Engineer: The target is an SMI1/KNR4 family protein from Bacillaceae, and the binder is a nanobody, numbered sequentially along its chain.

Target: MQAIWAEDNMGISLESATDTTVREAEERLGVVLPLTYVALVKVQNGGSLTANAVPSPSQDIQEPYIEVEELFGIGNGGIYDSPYLIKEWDLPAGIVLFSRTGHSWLAFDYRQTKENPPIVYFEVDAETMEYPLADHFDAFLEMLYVEEGEEWEDADDEDEILTHQAFESINERKE

Starting binder: DVQLVESGGGLVQPGGSLRLSCAASESLSNYYIMAWYRQGPGEQRELVAVIIGEVAADYADSVKGRFTISRDNAKNMVYLLMSNLRPEDTAVYYCNRLGTGPWGQGTQVTVSS

Structure prediction before any mutation:
């Protein structure tokens, strides 16, 4: 069984989430959090992902994938930081930030709904670029795969380079 | 290509109980997240319950306290125990791992009003 939370939890993990934690978060943020996100944070309230990449949502993005280092948990240091981070990074109001890699963000997009939000990706550079990524959180989770980048290209090894091509799937496919 | 077969639906009176079953064509240990969805007449399919590994479950507010999701890895089964059923629970019920894969035929639950 492939767990979604990485064994070497390199991300931020907060105190365990409970039904009370979730209800307070939903009241505080004015939204209904995705059911599967809630279930995940009850297992572990944030942290690093085993399947840590999704395909790039646009040809405008140079890399063929974007990194998803972690999911934010519920609390300070997690999704509660969204109002502060939105102001700091000049991001749109009405979203809830649930992941960050460098200057890139993943968010629940509550601008047109209070529940079952689409997922959007932001890149913040000289200007902010916004890309729709998935119709809802379950679809986003299905996009996750393990990106195995090139491990070595160093010139000091004349032997054939052992290269693992990316083999992508959060879920094993059979057939 | 996993196949999921739902069963256990039927006609029940308000306040009654049903236990739905979902048989998977391959080991449930391959599917960390399993879920039950439902689709009422003229409605979109909605997530009602999710189970993660053997450690966590959660439910839509409309069914919380009345429905229980469980799994039995030895029998390769996922269950939905429904109690205190209401007319608004009338729907075709589906199991799925994340709501984005192939859907089975589902099982009809009808709660007479």
């Amino acid at each position: 069984m492939q767990a979604i939370w990485a064994e070497d939890n390199m991300g931020i993990s907060l105190e365990s989430a409970t039904d009370t934690t979730v209800r307070e978060a939903e009241e505080r943020l004015g939204v209904v959090l995705p059911l599967t996100y809630v279930a995940l944070v009850k297992v572990q309230n944030g942290g690093s992902l085993t399947a840590n990449a999704v395909p790039s949502p646009s040809q405008d993005i140079q890399e063929p994938y974007i990194e998803v280092e972690e999911l934010f948990g519920i609390g300070n240091g997690g999704i509660y930081d969204s109002p502060y981070l939105i102001k700091e990074w000049d991001l749109p109001a009405g979203i809830v930030l649930f992941s960050r890699t460098g200057h890139s963000w993943l968010a629940f997009d509550y601008r047109q709904t209070k529940e079952n939000p689409p997922i959007v990706y932001f890149e913040v550079d000289a200007e902010t670029m916004e890309y729709p990524l998935a119709d809802h959180f379950d679809a986003f989770l299905e996009m996750l795969y393990v990106e195995e980048g090139e491990e070595w290209e160093d010139a000091d090894d004349e032997d054939e380079i052992l290269t693992h091509q990316a083999f992508e799937s959060i879920n094993e496919r059979k057939e | 290509d996993v196949q999921l077969v739902e069963s256990g639906g039927g006609l029940v009176q308000p306040g009654g109980s049903l236990r739905l079953s979902c048989a998977a064509s391959e080991s449930l240990s391959n599917y960390y997240i399993m879920a039950w969805y439902r689709q009422g007449p003229g409605e979109q399919r909605e997530l009602v319950a999710v189970i993660i590994g053997e450690v966590a479950a959660d439910y839509a507010d409309s069914v919380k306290g009345r429905f229980t999701i469980s799994r039995d890895n030895a029998k390769n089964m996922v269950y939905l125990l429904m109690s205190n059923l209401r007319p608004e629970d009338t729907a075709v019920y589906y199991c799925n791992r994340l709501g984005t894969g192939p859907w089975g035929q589902g099982t009809q639950v009808t709660v007479s009003s």

Where do they meet?

Analyst: On a largely helical target surface, where Leu35, Ala39, Leu40 and Leu141 lie among the charged Asp19, Lys42, Asp138 and Glu142. All structures and binding outcomes here are computed, not measured.

Engineer: How would binding shift if the binder took on Y59W/T100F?

Analyst: It would likely weaken greatly, and no reliable pose emerges. Binder Thr100 in CDR3 rests against target Ala139 and hydrogen-bonds to Glu142, while binder Tyr59 only grazes target Leu35. Phenylalanine lacks threonine's hydroxyl, but either edit could be responsible. The starting design remains the incumbent.

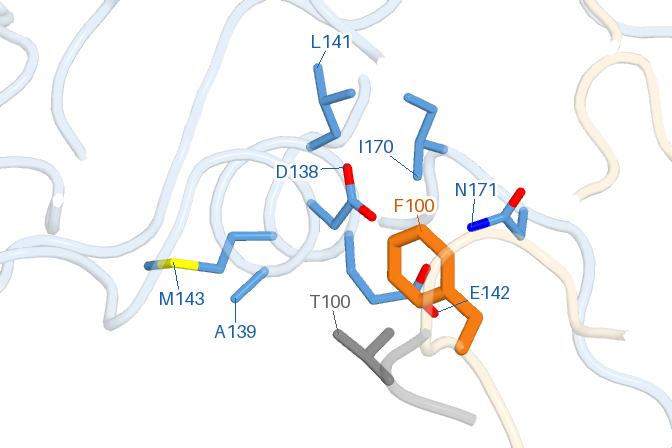
T100F overlaid on the earlier pose near target Ala139 and Glu142, with the old side chain gray, the new orange and target residues blue. The close-ups each come from a single predicted structure, whose polar contacts are dashed; the description keeps to bonds found in a majority of the models.

Engineer: Does Y32R/I33V/L98N/G101D make the binder stick better?

Analyst: Yes, predicted binding improves, and this mutant becomes the incumbent. The pose shifts. In CDR1, Tyr32 lay against target Met1 and Ala3; Arg32 instead meets Ile4 and Leu144 and hydrogen-bonds to the target backbone at Leu141 and Leu144. Binder Val33 keeps target Thr36 and adds Asp138 and Leu141, and both new CDR1 residues form backbone hydrogen bonds to Glu142.

Binder Asn98 gives up leucine's packing, Asp101 makes no lasting contact, and Tyr37 loses its bond to target Asp138. Arginine suits exposed backbone carbonyls, which may help offset those losses, though no edit is isolated.

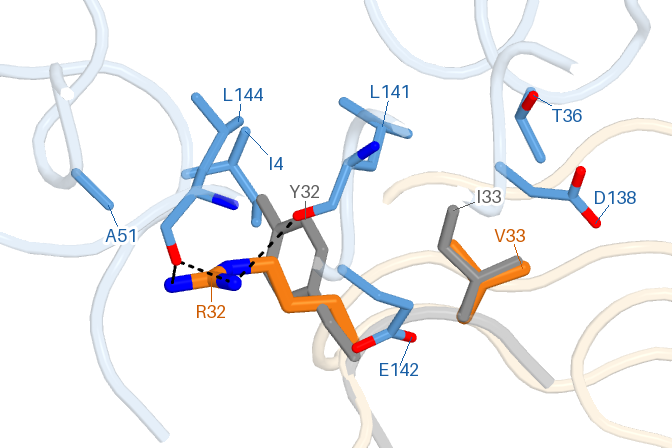
Y32R/I33V near target Ile4, Thr36, Leu141 and Leu144, with the old binder overlaid on the new pose.

Engineer: What happens to affinity when N30K/Y31F/D58W/N98Y enters that incumbent?

Analyst: Predicted affinity falls sharply, with no dependable pose. Binder residues 30, 31 and 98 make only glancing contacts, but Asp58 in CDR2 sits against target Leu35, Val38 and Ala39 and forms a salt bridge with Lys42. Bulky, neutral tryptophan cannot keep that bridge, which may contribute.

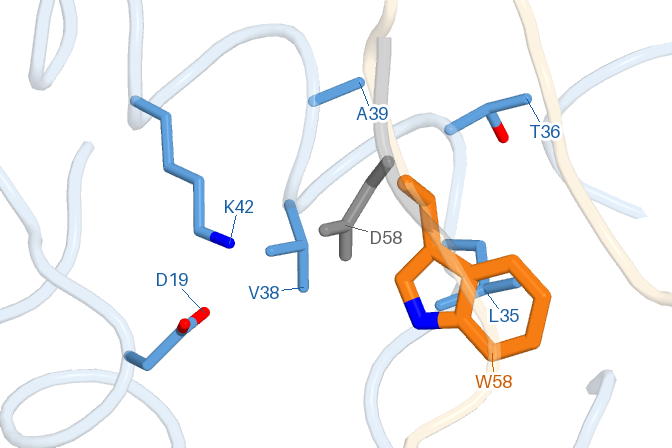
D58W overlaid on the earlier pose, beside target Leu35, Val38 and Lys42.

Engineer: How would binding shift with L28P/I52V/A56P/R97I?

Analyst: It would probably weaken greatly, and the mutant cannot be placed confidently. In CDR2, Ile52 covers target Ile4, Thr36, Leu40 and Leu141, and Ala56 meets target Ala39. Binder Leu28 and Arg97 make little contact. The prolines might distort their loops, but the cause is unresolved.

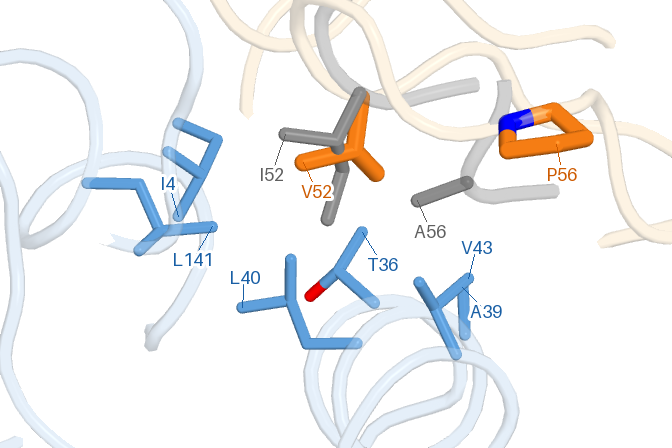
I52V/A56P with target Ile4, Ala39, Leu40 and Leu141.

Engineer: Does Y31D/I52T/D58Y/Y59W make it stick better?

Analyst: No, predicted binding is far worse, without a trustworthy pose. Binder positions 31 and 59 are peripheral. Threonine at 52 brings a hydroxyl to a mostly nonpolar patch, and tyrosine at 58 removes the charge facing target Lys42. Both are plausible costs.

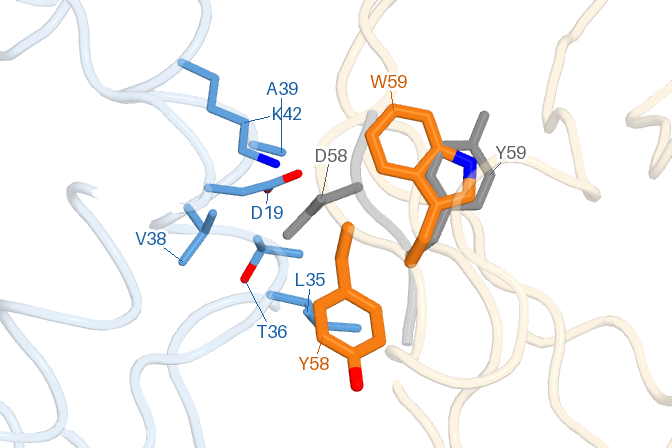
D58Y/Y59W overlaid on the earlier pose, near target Leu35, Val38 and Lys42.

Engineer: What happens to affinity with R32D/I52V?

Analyst: Modelled affinity drops steeply, and no convincing pose remains. Aspartate lacks the reach and donor groups with which binder Arg32 can bond to the target backbone, and it brings negative charge near target Glu142. That could explain the drop, although binder residue 52 also shrinks.

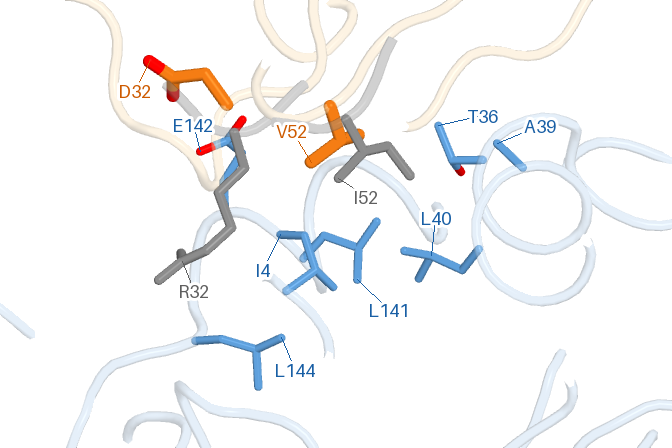
R32D/I52V overlaid on the earlier pose, with target Ile4, Leu141, Glu142 and Leu144.

Engineer: How would binding respond to Y31F/A57S/Y59N?

Analyst: It would likely weaken a great deal. Binder Phe31 still brushes target Glu142, Ser57 settles against target Ala39, and Asn59 loses tyrosine's faint touch on target Leu35. Binder Val55 gains packing, but Val33 loses target Thr36, and binder Ala56 and Asp58 lose target Ala39. An aromatic ring at 59 may support CDR2, though the edited residues' contacts explain little.

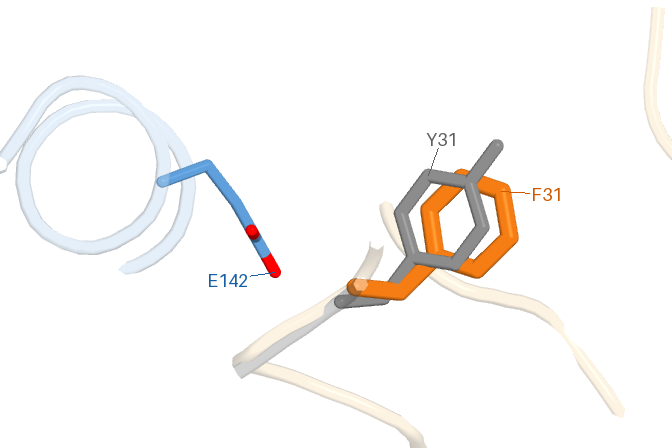
Y31F beside target Glu142.

Engineer: Does I52V/A57T make it stick better?

Analyst: Yes, predicted binding improves, making this the incumbent. Binder Val52 keeps isoleucine's contacts with target Ile4, Thr36, Leu40 and Leu141, while Thr57 skims target Ala39 and now Lys42. Binder Ala56 gains target Leu40, so the loop may seat more snugly. This suggests that the earlier mutants containing I52V suffer from its companion edits.

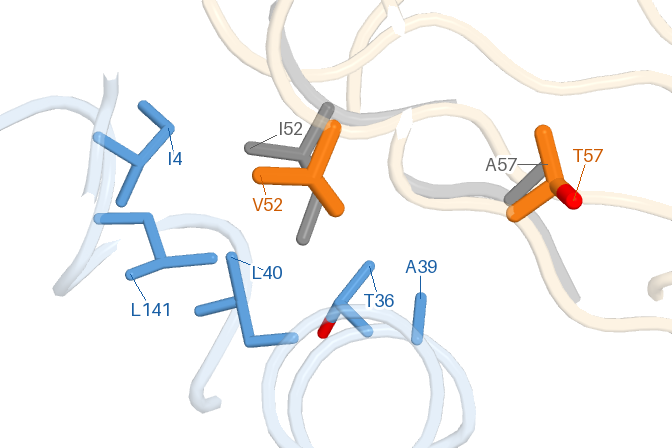
I52V/A57T with target Ile4, Thr36, Ala39, Leu40 and Leu141.

Engineer: What happens to affinity when Y31W/Y59F/G99S is added?

Analyst: Computed affinity rises, and these edits join the incumbent. Binder Trp31 and Phe59 touch the target as lightly as their predecessors, and Ser99 makes no stable contact. However, the unedited Arg97 in CDR3 now lies against target Glu142 and forms a salt bridge with it. The benefit may therefore be indirect, through loop positioning.

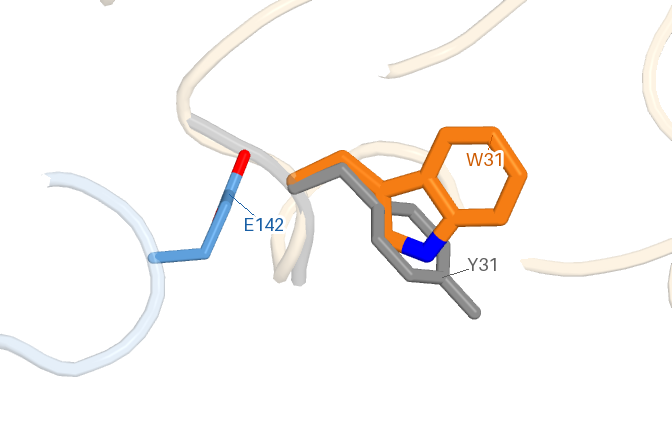
Y31W beside target Glu142.

Engineer: How would binding shift with N30P/V55F/N98Y?

Analyst: It would probably weaken greatly. Binder Pro30 loses a faint contact, and Phe55, like valine, only grazes target Val43. Binder Tyr98 gains packing on target Asp138, and Trp31 on target Ile4 and Ala51. But binder Arg32 loses target Ile4 and its hydrogen bonds to Leu141 and Glu142, which seem to matter more than the added aromatic contacts.

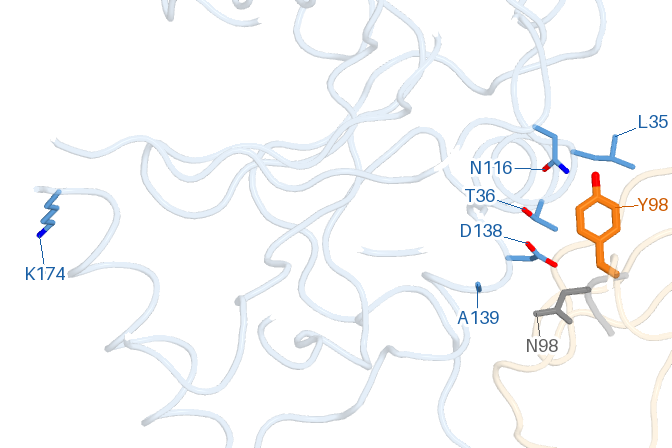
N98Y near target Asp138 and Ala139.

Engineer: Does S29R/V33Y/D58I/R97H make it stick better?

Analyst: No, expected binding is much worse, with no credible pose. Binder Ser29 is peripheral, but replacing Asp58 and Arg97 removes the salt-bridge partners of target Lys42 and Glu142. Tyrosine may also overfill the space binder Val33 occupies. These effects cannot be separated.

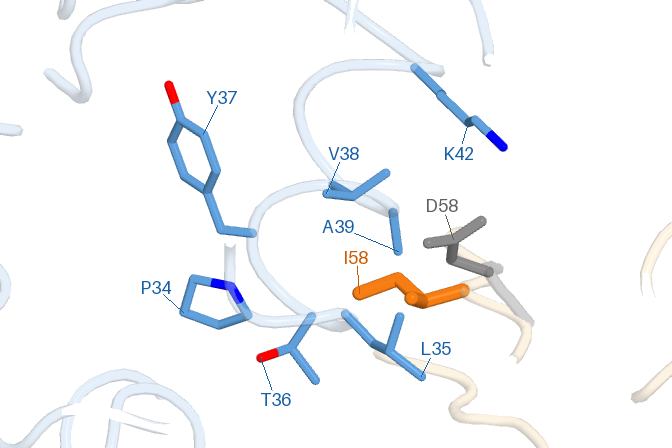
D58I overlaid on the earlier pose, beside target Leu35, Val38 and Lys42.

Engineer: What does G53F/A56Y/T57L do to affinity?

Analyst: Predicted affinity falls heavily, leaving the pose uncertain. Binder Gly53 and Thr57 skim the surface, and Ala56 fits against target Ala39 and Leu40. Every replacement is larger, so CDR2 may no longer lie close to that helix.

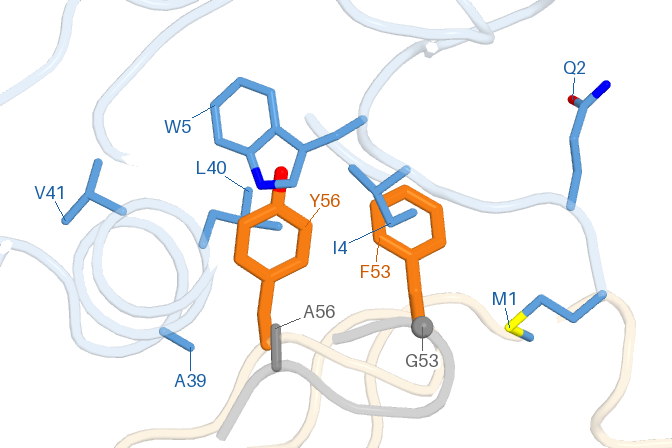
G53F/A56Y overlaid on the earlier pose, near target Met1, Ile4, Ala39 and Leu40.

Engineer: How would binding change with A56L/T57S/D58Y/F59W?

Analyst: It would likely be far weaker, and no firm pose is found. Binder residues 57 and 59 have only light contacts to lose. Leucine at 56 could crowd target Ala39 and Leu40, while tyrosine at 58 cannot keep the salt bridge to target Lys42.

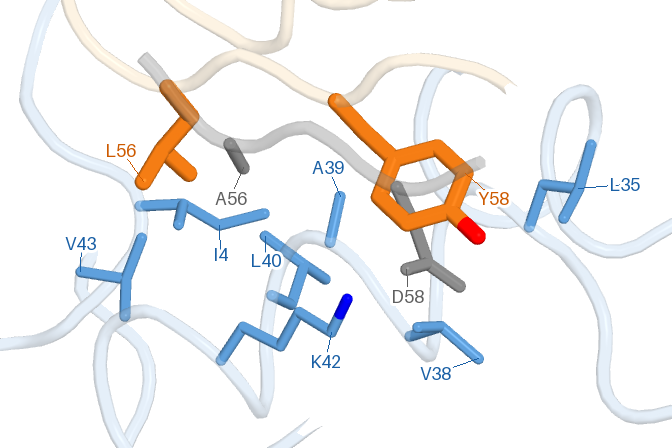
A56L/D58Y with target Leu35, Ala39, Leu40 and Lys42.

Engineer: Does D58Y/F59Y/N98Y make it stick better?

Analyst: No, predicted binding is worse. Binder Tyr58 keeps target Leu35 and Val38 but loses Ala39 and the Lys42 bridge. Binder Tyr59 has no lasting contact, and Tyr98 leans on target Asp138. Meanwhile binder Val33 and Val50 lose packing, so the rings seem to fit at the expense of the interface's center.

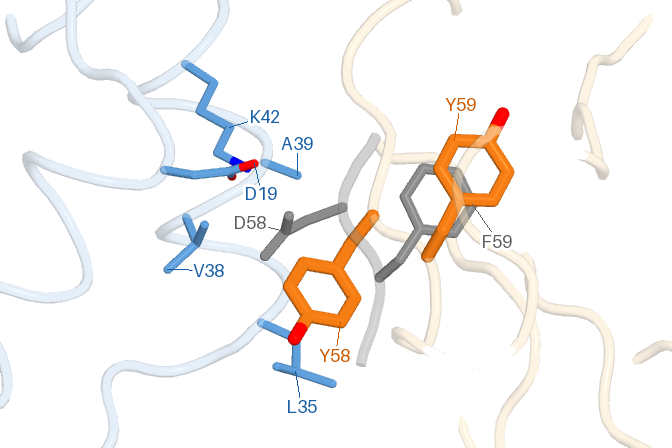
D58Y/F59Y near target Leu35, Val38 and Lys42.

Engineer: What happens to affinity with V33F/E54F/A56L?

Analyst: Computed affinity falls sharply, without a reliable pose. In the incumbent, Val33 nestles against target Thr36, Asp138 and Leu141, Glu54 against target Met1, and Ala56 against target Ala39 and Leu40. Larger side chains may push these surfaces apart despite being more hydrophobic.

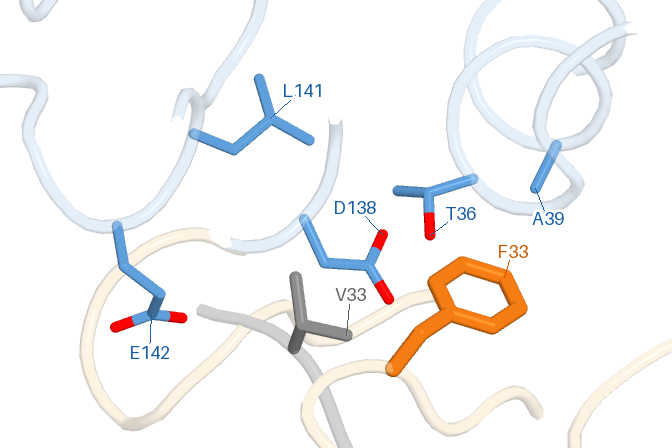
V33F with target Thr36, Asp138, Leu141 and Glu142.

Engineer: Which design is best overall?

Analyst: The one carrying Y31W/Y32R/I33V/I52V/A57T/Y59F/L98N/G99S/G101D. It is predicted to bind far better than the start, with a confidently modelled interface.

Final binder: DVQLVESGGGLVQPGGSLRLSCAASESLSNWRVMAWYRQGPGEQRELVAVIVGEVATDFADSVKGRFTISRDNAKNMVYLLMSNLRPEDTAVYYCNRNSTDPWGQGTQVTVSS

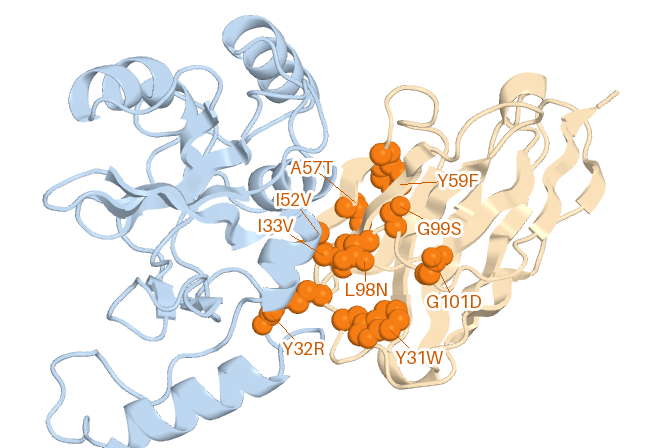
The final complex, with the target pale blue, the binder pale orange and side chains that differ from the start as orange spheres.

Engineer: What does this target want from a binder?

Analyst: The predictions favor compact nonpolar side chains at the center: binder Val33, Val50, Val52 and Ala56, with framework Leu47, covering target Leu35, Thr36, Ala39, Leu40 and Leu141. Around them, they favor binder Arg32 bonding to the target backbone, and binder Asp58, Lys64 and Arg97 pairing with target Lys42, Asp19 and Glu142, respectively.

They disfavor mutants with bulk at binder positions 33, 53 or 56, aspartate at 32, a large neutral residue at 58, or new prolines in CDR1 or CDR2. Because the edits come in groups, each single-position preference remains an inference.